# What does a binder need to hold ribosomal protein uS8?

Target, small ribosomal subunit protein uS8 from Candidatus Woesebacteria: MVGKMLTYPVGDFLVKIKNAVLAGQSNVSVGATREKLAIAKALKEAGFVESQAVAAGKLELKLKFDHKEPVLLDIRLISRPGCRVYLKAADLRKKKGPSIYLLNSSKGVVTSKEALKLKVGGEVIAELW

Starting binder, a 77-residue minibinder: NEAIEAIIKAAEENGFELKQLTMFRDEEDGSPFIFLEAEKGDKTLTDFLDLDEDEEEAEEYLEEIKERIEELAKEAQ

Co-folded model of the target and the binder:
Amino acid sequence: MVGKMLTYPVGDFLVKIKNAVLAGQSNVSVGATREKLAIAKALKEAGFVESQAVAAGKLELKLKFDHKEPVLLDIRLISRPGCRVYLKAADLRKKKGPSIYLLNSSKGVVTSKEALKLKVGGEVIAELW
Amino acid sequence: NEAIEAIIKAAEENGFELKQLTMFRDEEDGSPFIFLEAEKGDKTLTDFLDLDEDEEEAEEYLEEIKERIEELAKEAQ
Repeated sequence: MVGKMLTYPVGDFLVKIKNAVLAGQSNVSVGATREKLAIAKALKEAGFVESQAVAAGKLELKLKFDHKEPVLLDIRLISRPGCRVYLKAADLRKKKGPSIYLLNSSKGVVTSKEALKLKVGGEVIAELW
Repeated sequence: NEAIEAIIKAAEENGFELKQLTMFRDEEDGSPFIFLEAEKGDKTLTDFLDLDEDEEEAEEYLEEIKERIEELAKEAQ
């Protein structure tokens, strides 16, 4: 008999976004938390989210589309409960390829592009395309 | 609260129009927050503030958001 369920609200939020992208849907609605709002702000600043609003305790996101294609194409979770992955600023400078990271840093939730400008590393929440 | 009023004032002084100011409680721990959104041309200021934060943290945050307000206002078309 298992009396507990493990929860990962940040991961669940990111999976909801990924599922909406795969389904061609532009809207995502979740219960508002400080962590989800920080992520949403970072995604909007990176150009993945068109708009956001808070109503009735819900965070409502509108995903950005360009020529009928979502700007955010994929999300891969990196850190999870019990297995946190960290990168230093120096590691971010070495990164190659089209993806960017979403990090939880001492400066808040930022993308790897912003983390490079701020010269910080952090916990890698996810990889974004 | 005084920090919220200061942020709104700074945004309006820089040409932003307030679009949303909504109180909510964090779904996980019940902490009170306010969600702020303001627009100037093609730029949007989006942020959220902890209503229980102490004076020192609020002052540091206020300074940071004022700098971002000014930066966004310069970029607005």

The protein uS8 belongs to the small ribosomal subunit, where it binds ribosomal RNA. The site studied here combines a helix bearing R34, K36, L37, A38, K41 and K44, the A32–T33 loop before it, and a strand running from E50 to V54. It is rich in positive charge, with a greasy patch around L37, A38 and V54. The starting binder lays three strands against it: F24, F35 and F48 cover the greasy patch, while D26, E27 and D29 pair with target R34 and K36.

Nothing here has been tested at the bench; the structures and every effect on binding are a model's predictions. Each candidate is compared with the baseline, the best design so far.

## F35Y

F35, on the binder's second strand, rests against target L37, Q52 and V54. What happens when this swap keeps the ring but adds a hydroxyl?

The candidate underperforms in silico, and the baseline stands. The model does not place Y35 reliably, so there are no new contacts to read. One plausible reason is that a polar group is poorly suited to a spot lined by L37 and V54.

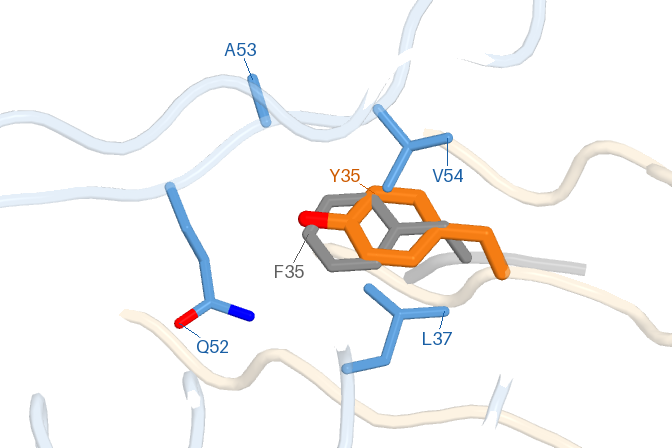
Close-up of F35Y, with the old side chain gray, the new one orange, and target residues L37, Q52, A53 and V54 blue. Each close-up shows one of several predicted models, with close polar atoms joined by dashes; the text counts only contacts that most of the models share.

## R68M

R68, on the binder's second helix, sits near target K41, positive beside positive. Does an uncharged, greasy side chain serve better?

In silico, this candidate underperforms the baseline by a wide margin and is dropped. M68 has no dependable placement. The contacts don't explain the result: removing a like-charge clash might have been expected to help.

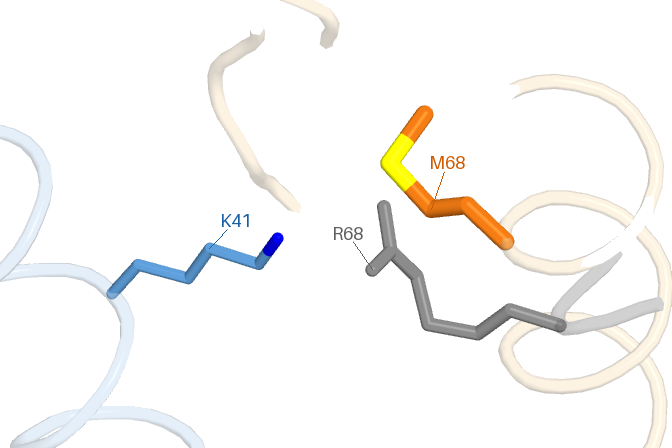
Close-up of R68M, laid onto the earlier design's pose, with target residue K41.

## F33L

F33, on the second strand, lies against target R34. Can a smaller side chain without a ring do the same work?

It outperforms the baseline in silico and replaces it. L33 still rests on R34, and the binder's D50 now forms a salt bridge with that same arginine. The extra charge pair may be part of the gain.

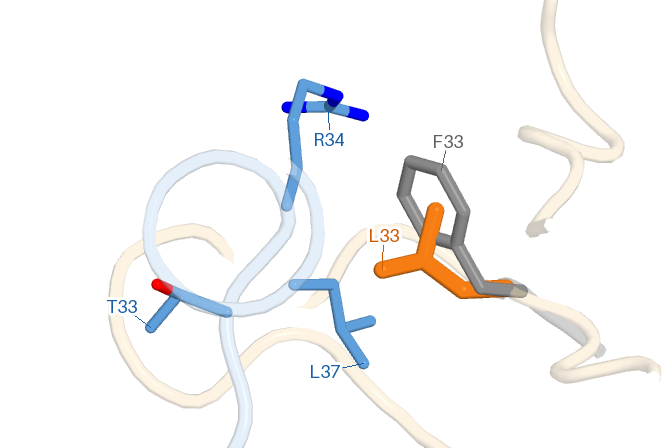
Close-up of F33L, with target residues T33, R34 and L37.

## T22V + E37Y + T46V + E56P

Four swaps arrive together. On the binder's strands, T22 touches target V54, E37 only grazes Q52, and T46 rests on Q52; E56, in a loop, has no steady target contact. What does the set do?

The set outperforms in silico and becomes the baseline. Y37 now lies firmly against Q52, V46 keeps its hold there, and T44 reaches K44. V22 touches V54 only lightly, P56 stays clear of the target, and D26 loses its salt bridge with R34. The broader contact from Y37 may help, but no single swap can be credited.

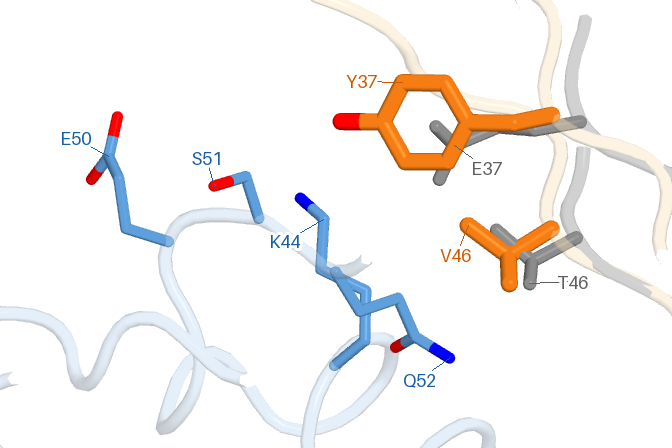
Close-up of T46V and E37Y, with target residues K44, E50, S51 and Q52.

## Q20N

Q20, on the first strand, hydrogen-bonds to the backbone of target Q52 and V54 and rests on A53. Does a side chain one carbon shorter still manage?

Yes: the candidate outperforms the baseline in silico and takes its place. N20 keeps A53 and the bond to V54's backbone but gives up the one to Q52, while Y37 now also reaches K44. The shorter amide may simply fit better, though the contacts don't settle it.

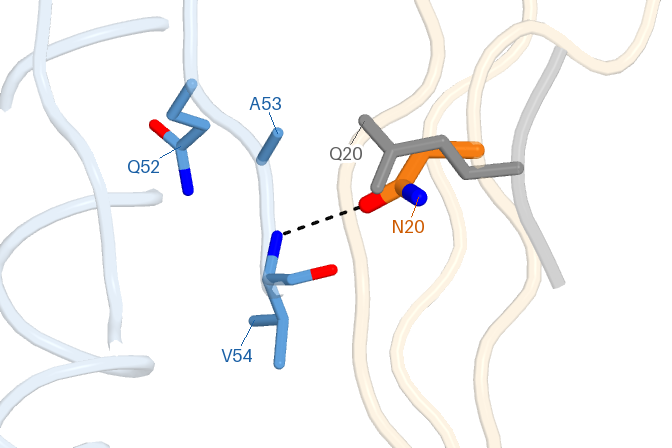
Close-up of Q20N, with target residues Q52, A53 and V54.

## N20L + D26E + E28H + V46R

N20 holds target A53 and V54's backbone; D26 contacts T33 and bonds to R34 through both its backbone and its charge; E28, in a loop, sits near the like-charged E35; V46 rests on K41, K44 and Q52. Can all four change at once?

The candidate falls far behind, underperforming in silico, so the baseline stays. None of the new side chains is placed with confidence. R46 would bring positive charge toward K41 and K44, a likely source of repulsion, but the swaps can't be separated.

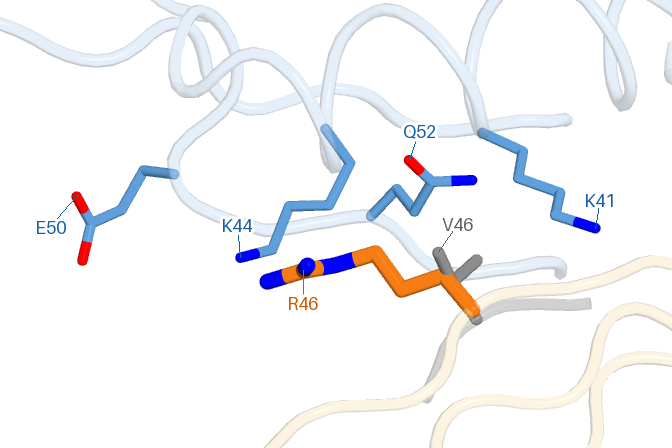
Close-up of V46R, laid onto the earlier design's pose, with target residues K41, K44, E50 and Q52.

## R68K

In the current baseline, R68 makes no steady contact with the target. Does it matter which positive residue sits there?

Apparently not: the candidate performs about on par in silico, and the baseline is kept. K68 comes near the like-charged target K41, while the binder's E27 gains a salt bridge with K36. These changes may offset each other.

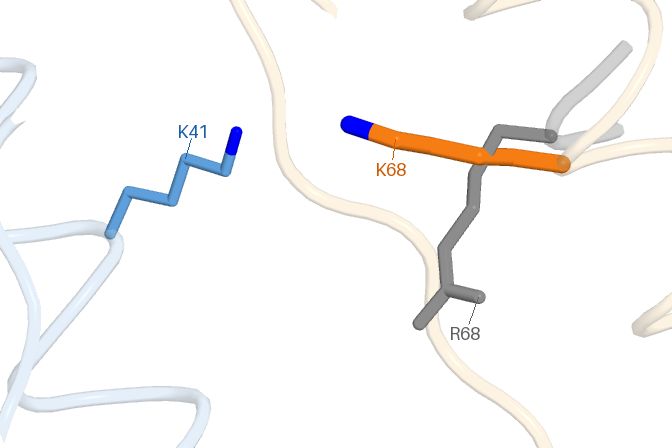
Close-up of R68K, with target residue K41.

## V22P + F24W + Y37W + V46I

V22 lightly touches target V54; F24 covers A32, L37 and V54; Y37 lies on K44, S51 and Q52; V46 rests on K41, K44 and Q52. Do bulkier side chains, plus a proline in the first strand, improve the fit?

This candidate underperforms badly in silico and is not carried forward. W24 keeps its neighbors, adds G57 and bonds to A32's backbone, and P22 meets V54 more fully. But W37 now touches only A53, I46 only Q52, and E27 loses its contacts with G31 and A32. Proline suits strands poorly, which may contribute, though the swaps came together.

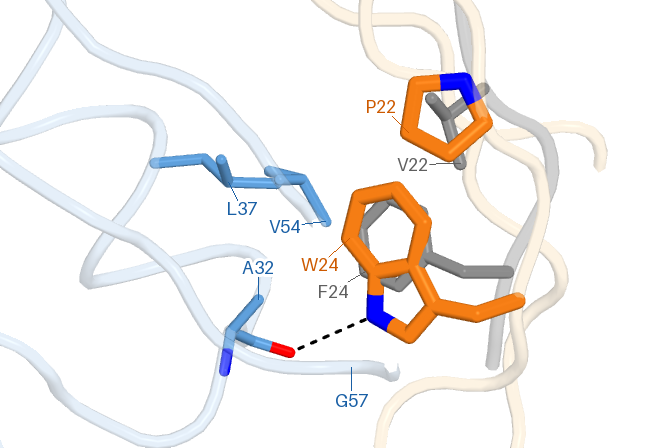
Close-up of F24W and V22P, with target residues A32, L37, V54 and G57.

## E27Y + E28Q + T44E + V46Q

E27, in a loop, rests on target G31 and pairs backbone to backbone with A32; E28 sits near E35; T44 grazes K44; V46 covers K41, K44 and Q52. What if this edge of the binder gets new chemistry?

The outcome is far worse than the baseline, which this candidate underperforms in silico and does not displace. Y27 keeps E27's contacts, Q28 just brushes T33, and E44 gains a salt bridge with K44. Q46, however, holds only K44, N20 leaves A53, and Y37 leaves K44 and S51. The new charge pair may not repay the lost packing.

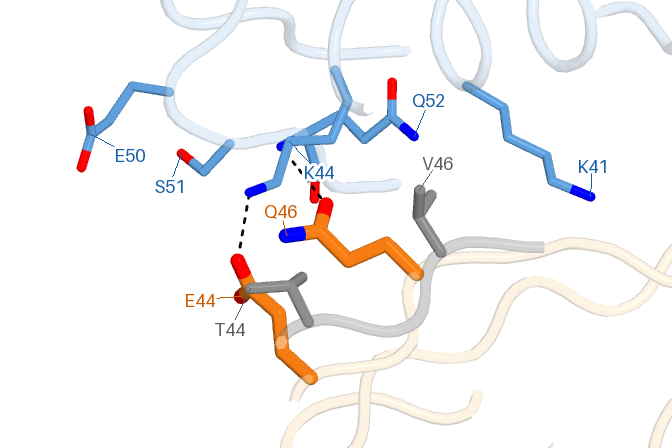
Close-up of V46Q and T44E, with target residues K41, K44, E50, S51 and Q52.

## D47N

D47, on the third strand, rests on target K41 and forms a salt bridge with it. Is the shape enough without the charge?

The candidate underperforms in silico, leaving the baseline in place. N47 has only a faint contact with K41, and V46 lets go of K44, although E27 gains a salt bridge with K36. Losing the negative charge opposite a lysine is the likely cost.

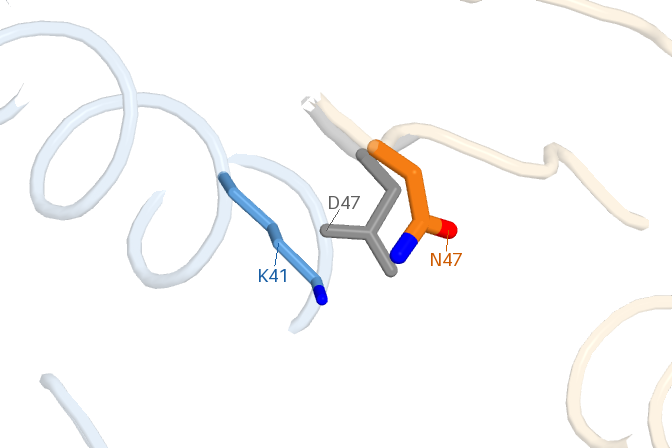
Close-up of D47N, with target residue K41.

## S31Q

S31, on the second strand, hydrogen-bonds to target R34. Does a longer polar side chain hold on as well?

In silico the two designs are roughly level, so the baseline carries on. Q31 only skims R34, and the hydrogen bond is gone. That bond may add little, since R34 has several other partners on the binder.

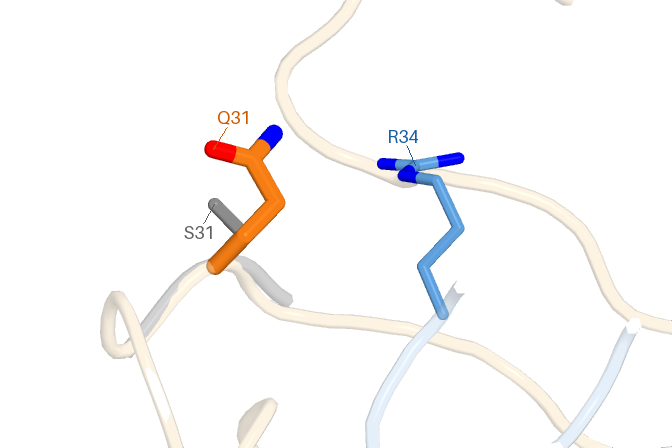
Close-up of S31Q, with target residue R34.

## R25Y + D26H + D29V + D47K

R25 lightly touches target A32; D26 contacts T33 and pairs with R34; D29 also pairs with R34; D47 pairs with K41. What follows when the three acids go?

The candidate underperforms by a large margin in silico, and the baseline remains. No new side chain has a trustworthy position. Removing negative charge that faces R34 and K41, and setting a lysine near K41, probably hurts, but the share of each swap is unknown.

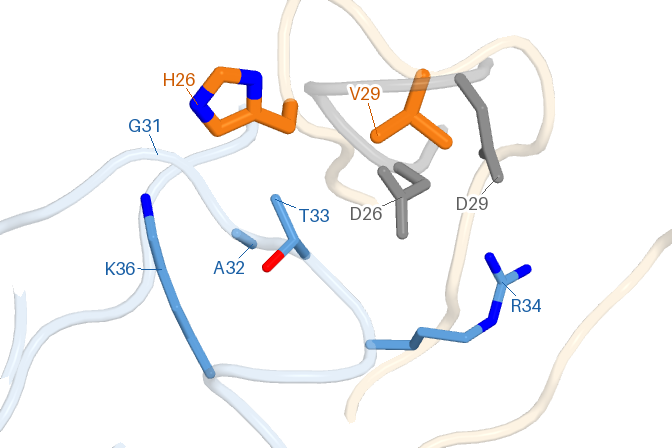
Close-up of D26H and D29V, laid onto the earlier design's pose, with target residues G31, A32, T33, R34 and K36.

## V22S

V22, on the first strand, lightly touches target V54. Would a small polar side chain do better?

It underperforms in silico, so V22 stays in the baseline. On paper S22 gains: it rests on V54 and hydrogen-bonds to its backbone, while T44 bonds to K44 and R68 pairs with E45. The contacts therefore don't explain the loss; a greasy side chain may simply suit V54 better.

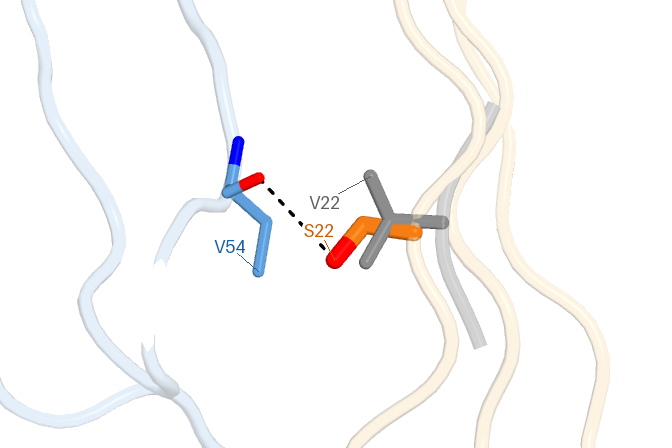
Close-up of V22S, with target residue V54.

## D26E + F48E

D26 touches target T33 and pairs with R34; F48, on the third strand, covers R34, L37 and A38. Can two glutamates stand in?

The pair leaves the candidate far behind the baseline, underperforming in silico, and it is set aside. Neither glutamate is confidently placed. A charge at position 48 would face the greasy L37 and A38, a probable penalty, but D26E can't be cleared of blame.

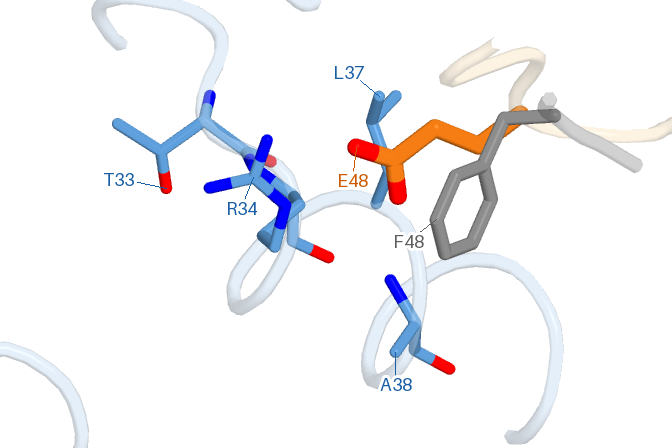
Close-up of F48E, laid onto the earlier design's pose, with target residues T33, R34, L37 and A38.

## A3Y + D54P

A3, on the first helix, and D54, in a loop, have no steady contact with the target. Can swaps away from the interface matter?

They can: the candidate outperforms in silico and becomes the baseline. Y3 and P54 still make no steady target contact, so the contacts don't explain the gain. An effect on the binder's own fold is possible, and neither swap can be singled out.

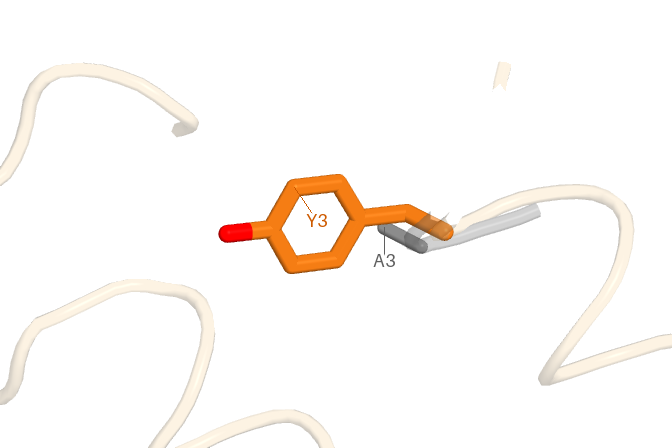
Close-up of A3Y, with no target residue close enough to be drawn.

## T44Q

T44, on the third strand, rests against target K44. Does a longer side chain with an amide grip it better?

This one underperforms in silico, and T44 is retained in the baseline. Q44 does hydrogen-bond to K44, but V22 loses V54, and Y37 loses K44 and S51. The larger side chain may disturb its neighbors.

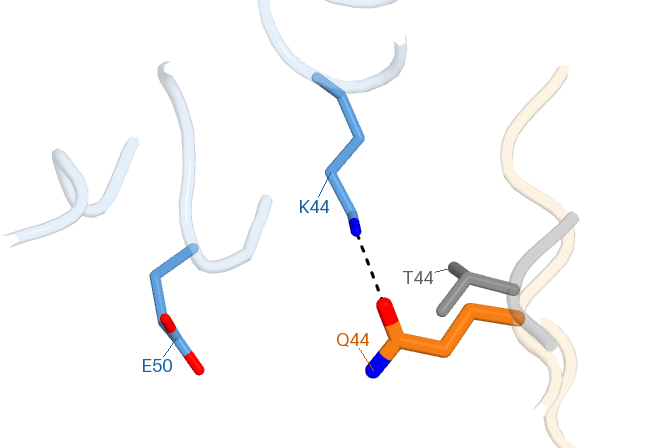
Close-up of T44Q, with target residues K44 and E50.

## F24P + F35Y + L36F + Y37A

F24 covers target A32, L37 and V54; F35 covers L37, Q52, A53 and V54; Y37 lies on K44, S51 and Q52; L36 has no steady target contact. How much of this can be reshaped?

Not this much: the candidate underperforms severely in silico, and the baseline holds. P24 keeps only V54, A37 touches nothing steadily, and neither does F36. Y35 stays near L37, A53 and V54 and hydrogen-bonds to Q52. Lost aromatic surface is a likely cause, shared among the swaps in unknown parts.

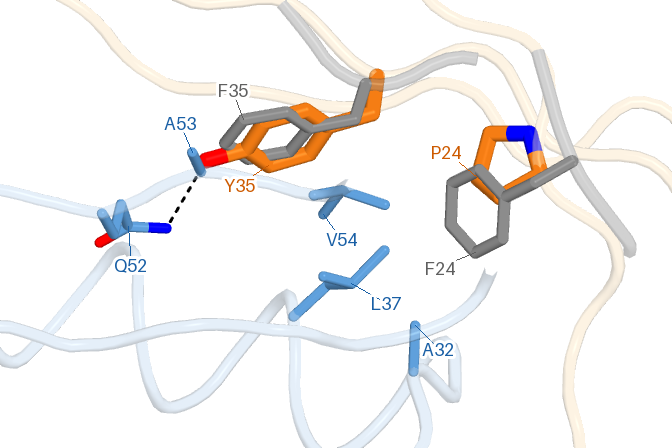
Close-up of F35Y and F24P, with target residues A32, L37, Q52, A53 and V54.

## E28G

E28, in the loop after the first strand, rests on target P9 and T33. Is its side chain needed?

Seemingly not, as the candidate comes out about even in silico; the baseline is unchanged. G28 barely meets T33 and loses P9. Being close to the target's acidic E35 may have limited what E28 offered.

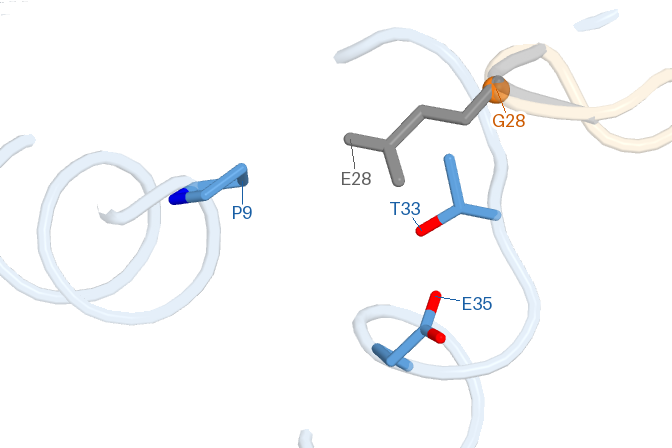
Close-up of E28G, with target residues P9, T33 and E35.

## The final design

The best design is the A3Y + D54P candidate, which also carries Q20N, T22V, F33L, E37Y, T46V and E56P. It far outperforms the start in silico, with a confidently predicted interface.

Final binder: NEYIEAIIKAAEENGFELKNLVMFRDEEDGSPLIFLYAEKGDKTLVDFLDLDEPEPEAEEYLEEIKERIEELAKEAQ

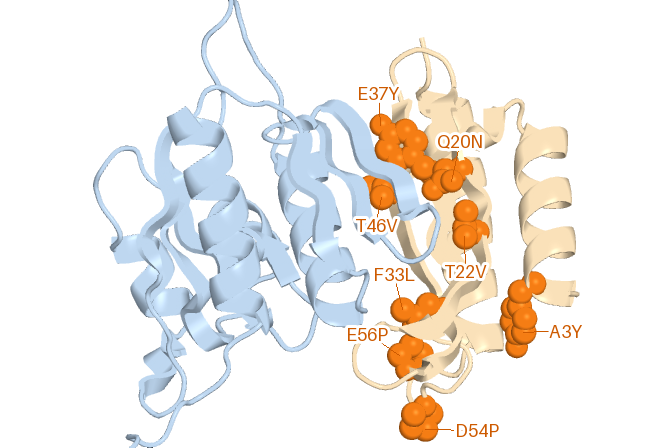
The whole final complex, target pale blue and binder pale orange, with the side chains that differ from the start as orange spheres.

## What this target wants from a binder

The predictions favor a greasy core ringed by negative charge. Over target L37, A38 and V54, positions 24, 35 and 48 carry phenylalanine. At 35, even an added hydroxyl costs something by itself; at 24 and 48, replacements failed only in company, so the evidence there is softer.

Around the core, acids should face the target's basic residues: D26, D29 and D50 toward R34, E27 toward K36, D47 toward K41. Only D47 is tested alone, and there the charge matters. D26E appears only in failing groups, so aspartate is the safer choice.

Along the strands, the predictions favor compact side chains: asparagine over glutamine at 20, valine over serine at 22, leucine over phenylalanine at 33, threonine over glutamine at 44. Y37 and V46 arrived in a successful group, and every group that replaced them failed, which supports both without proving either.

Position 68 favors a positive charge, arginine or lysine, for reasons the contacts don't show. Positions 28 and 31 tolerate change. What to avoid is polarity in the greasy core, loss of acids facing lysine or arginine, and trading packing for a single new polar bond.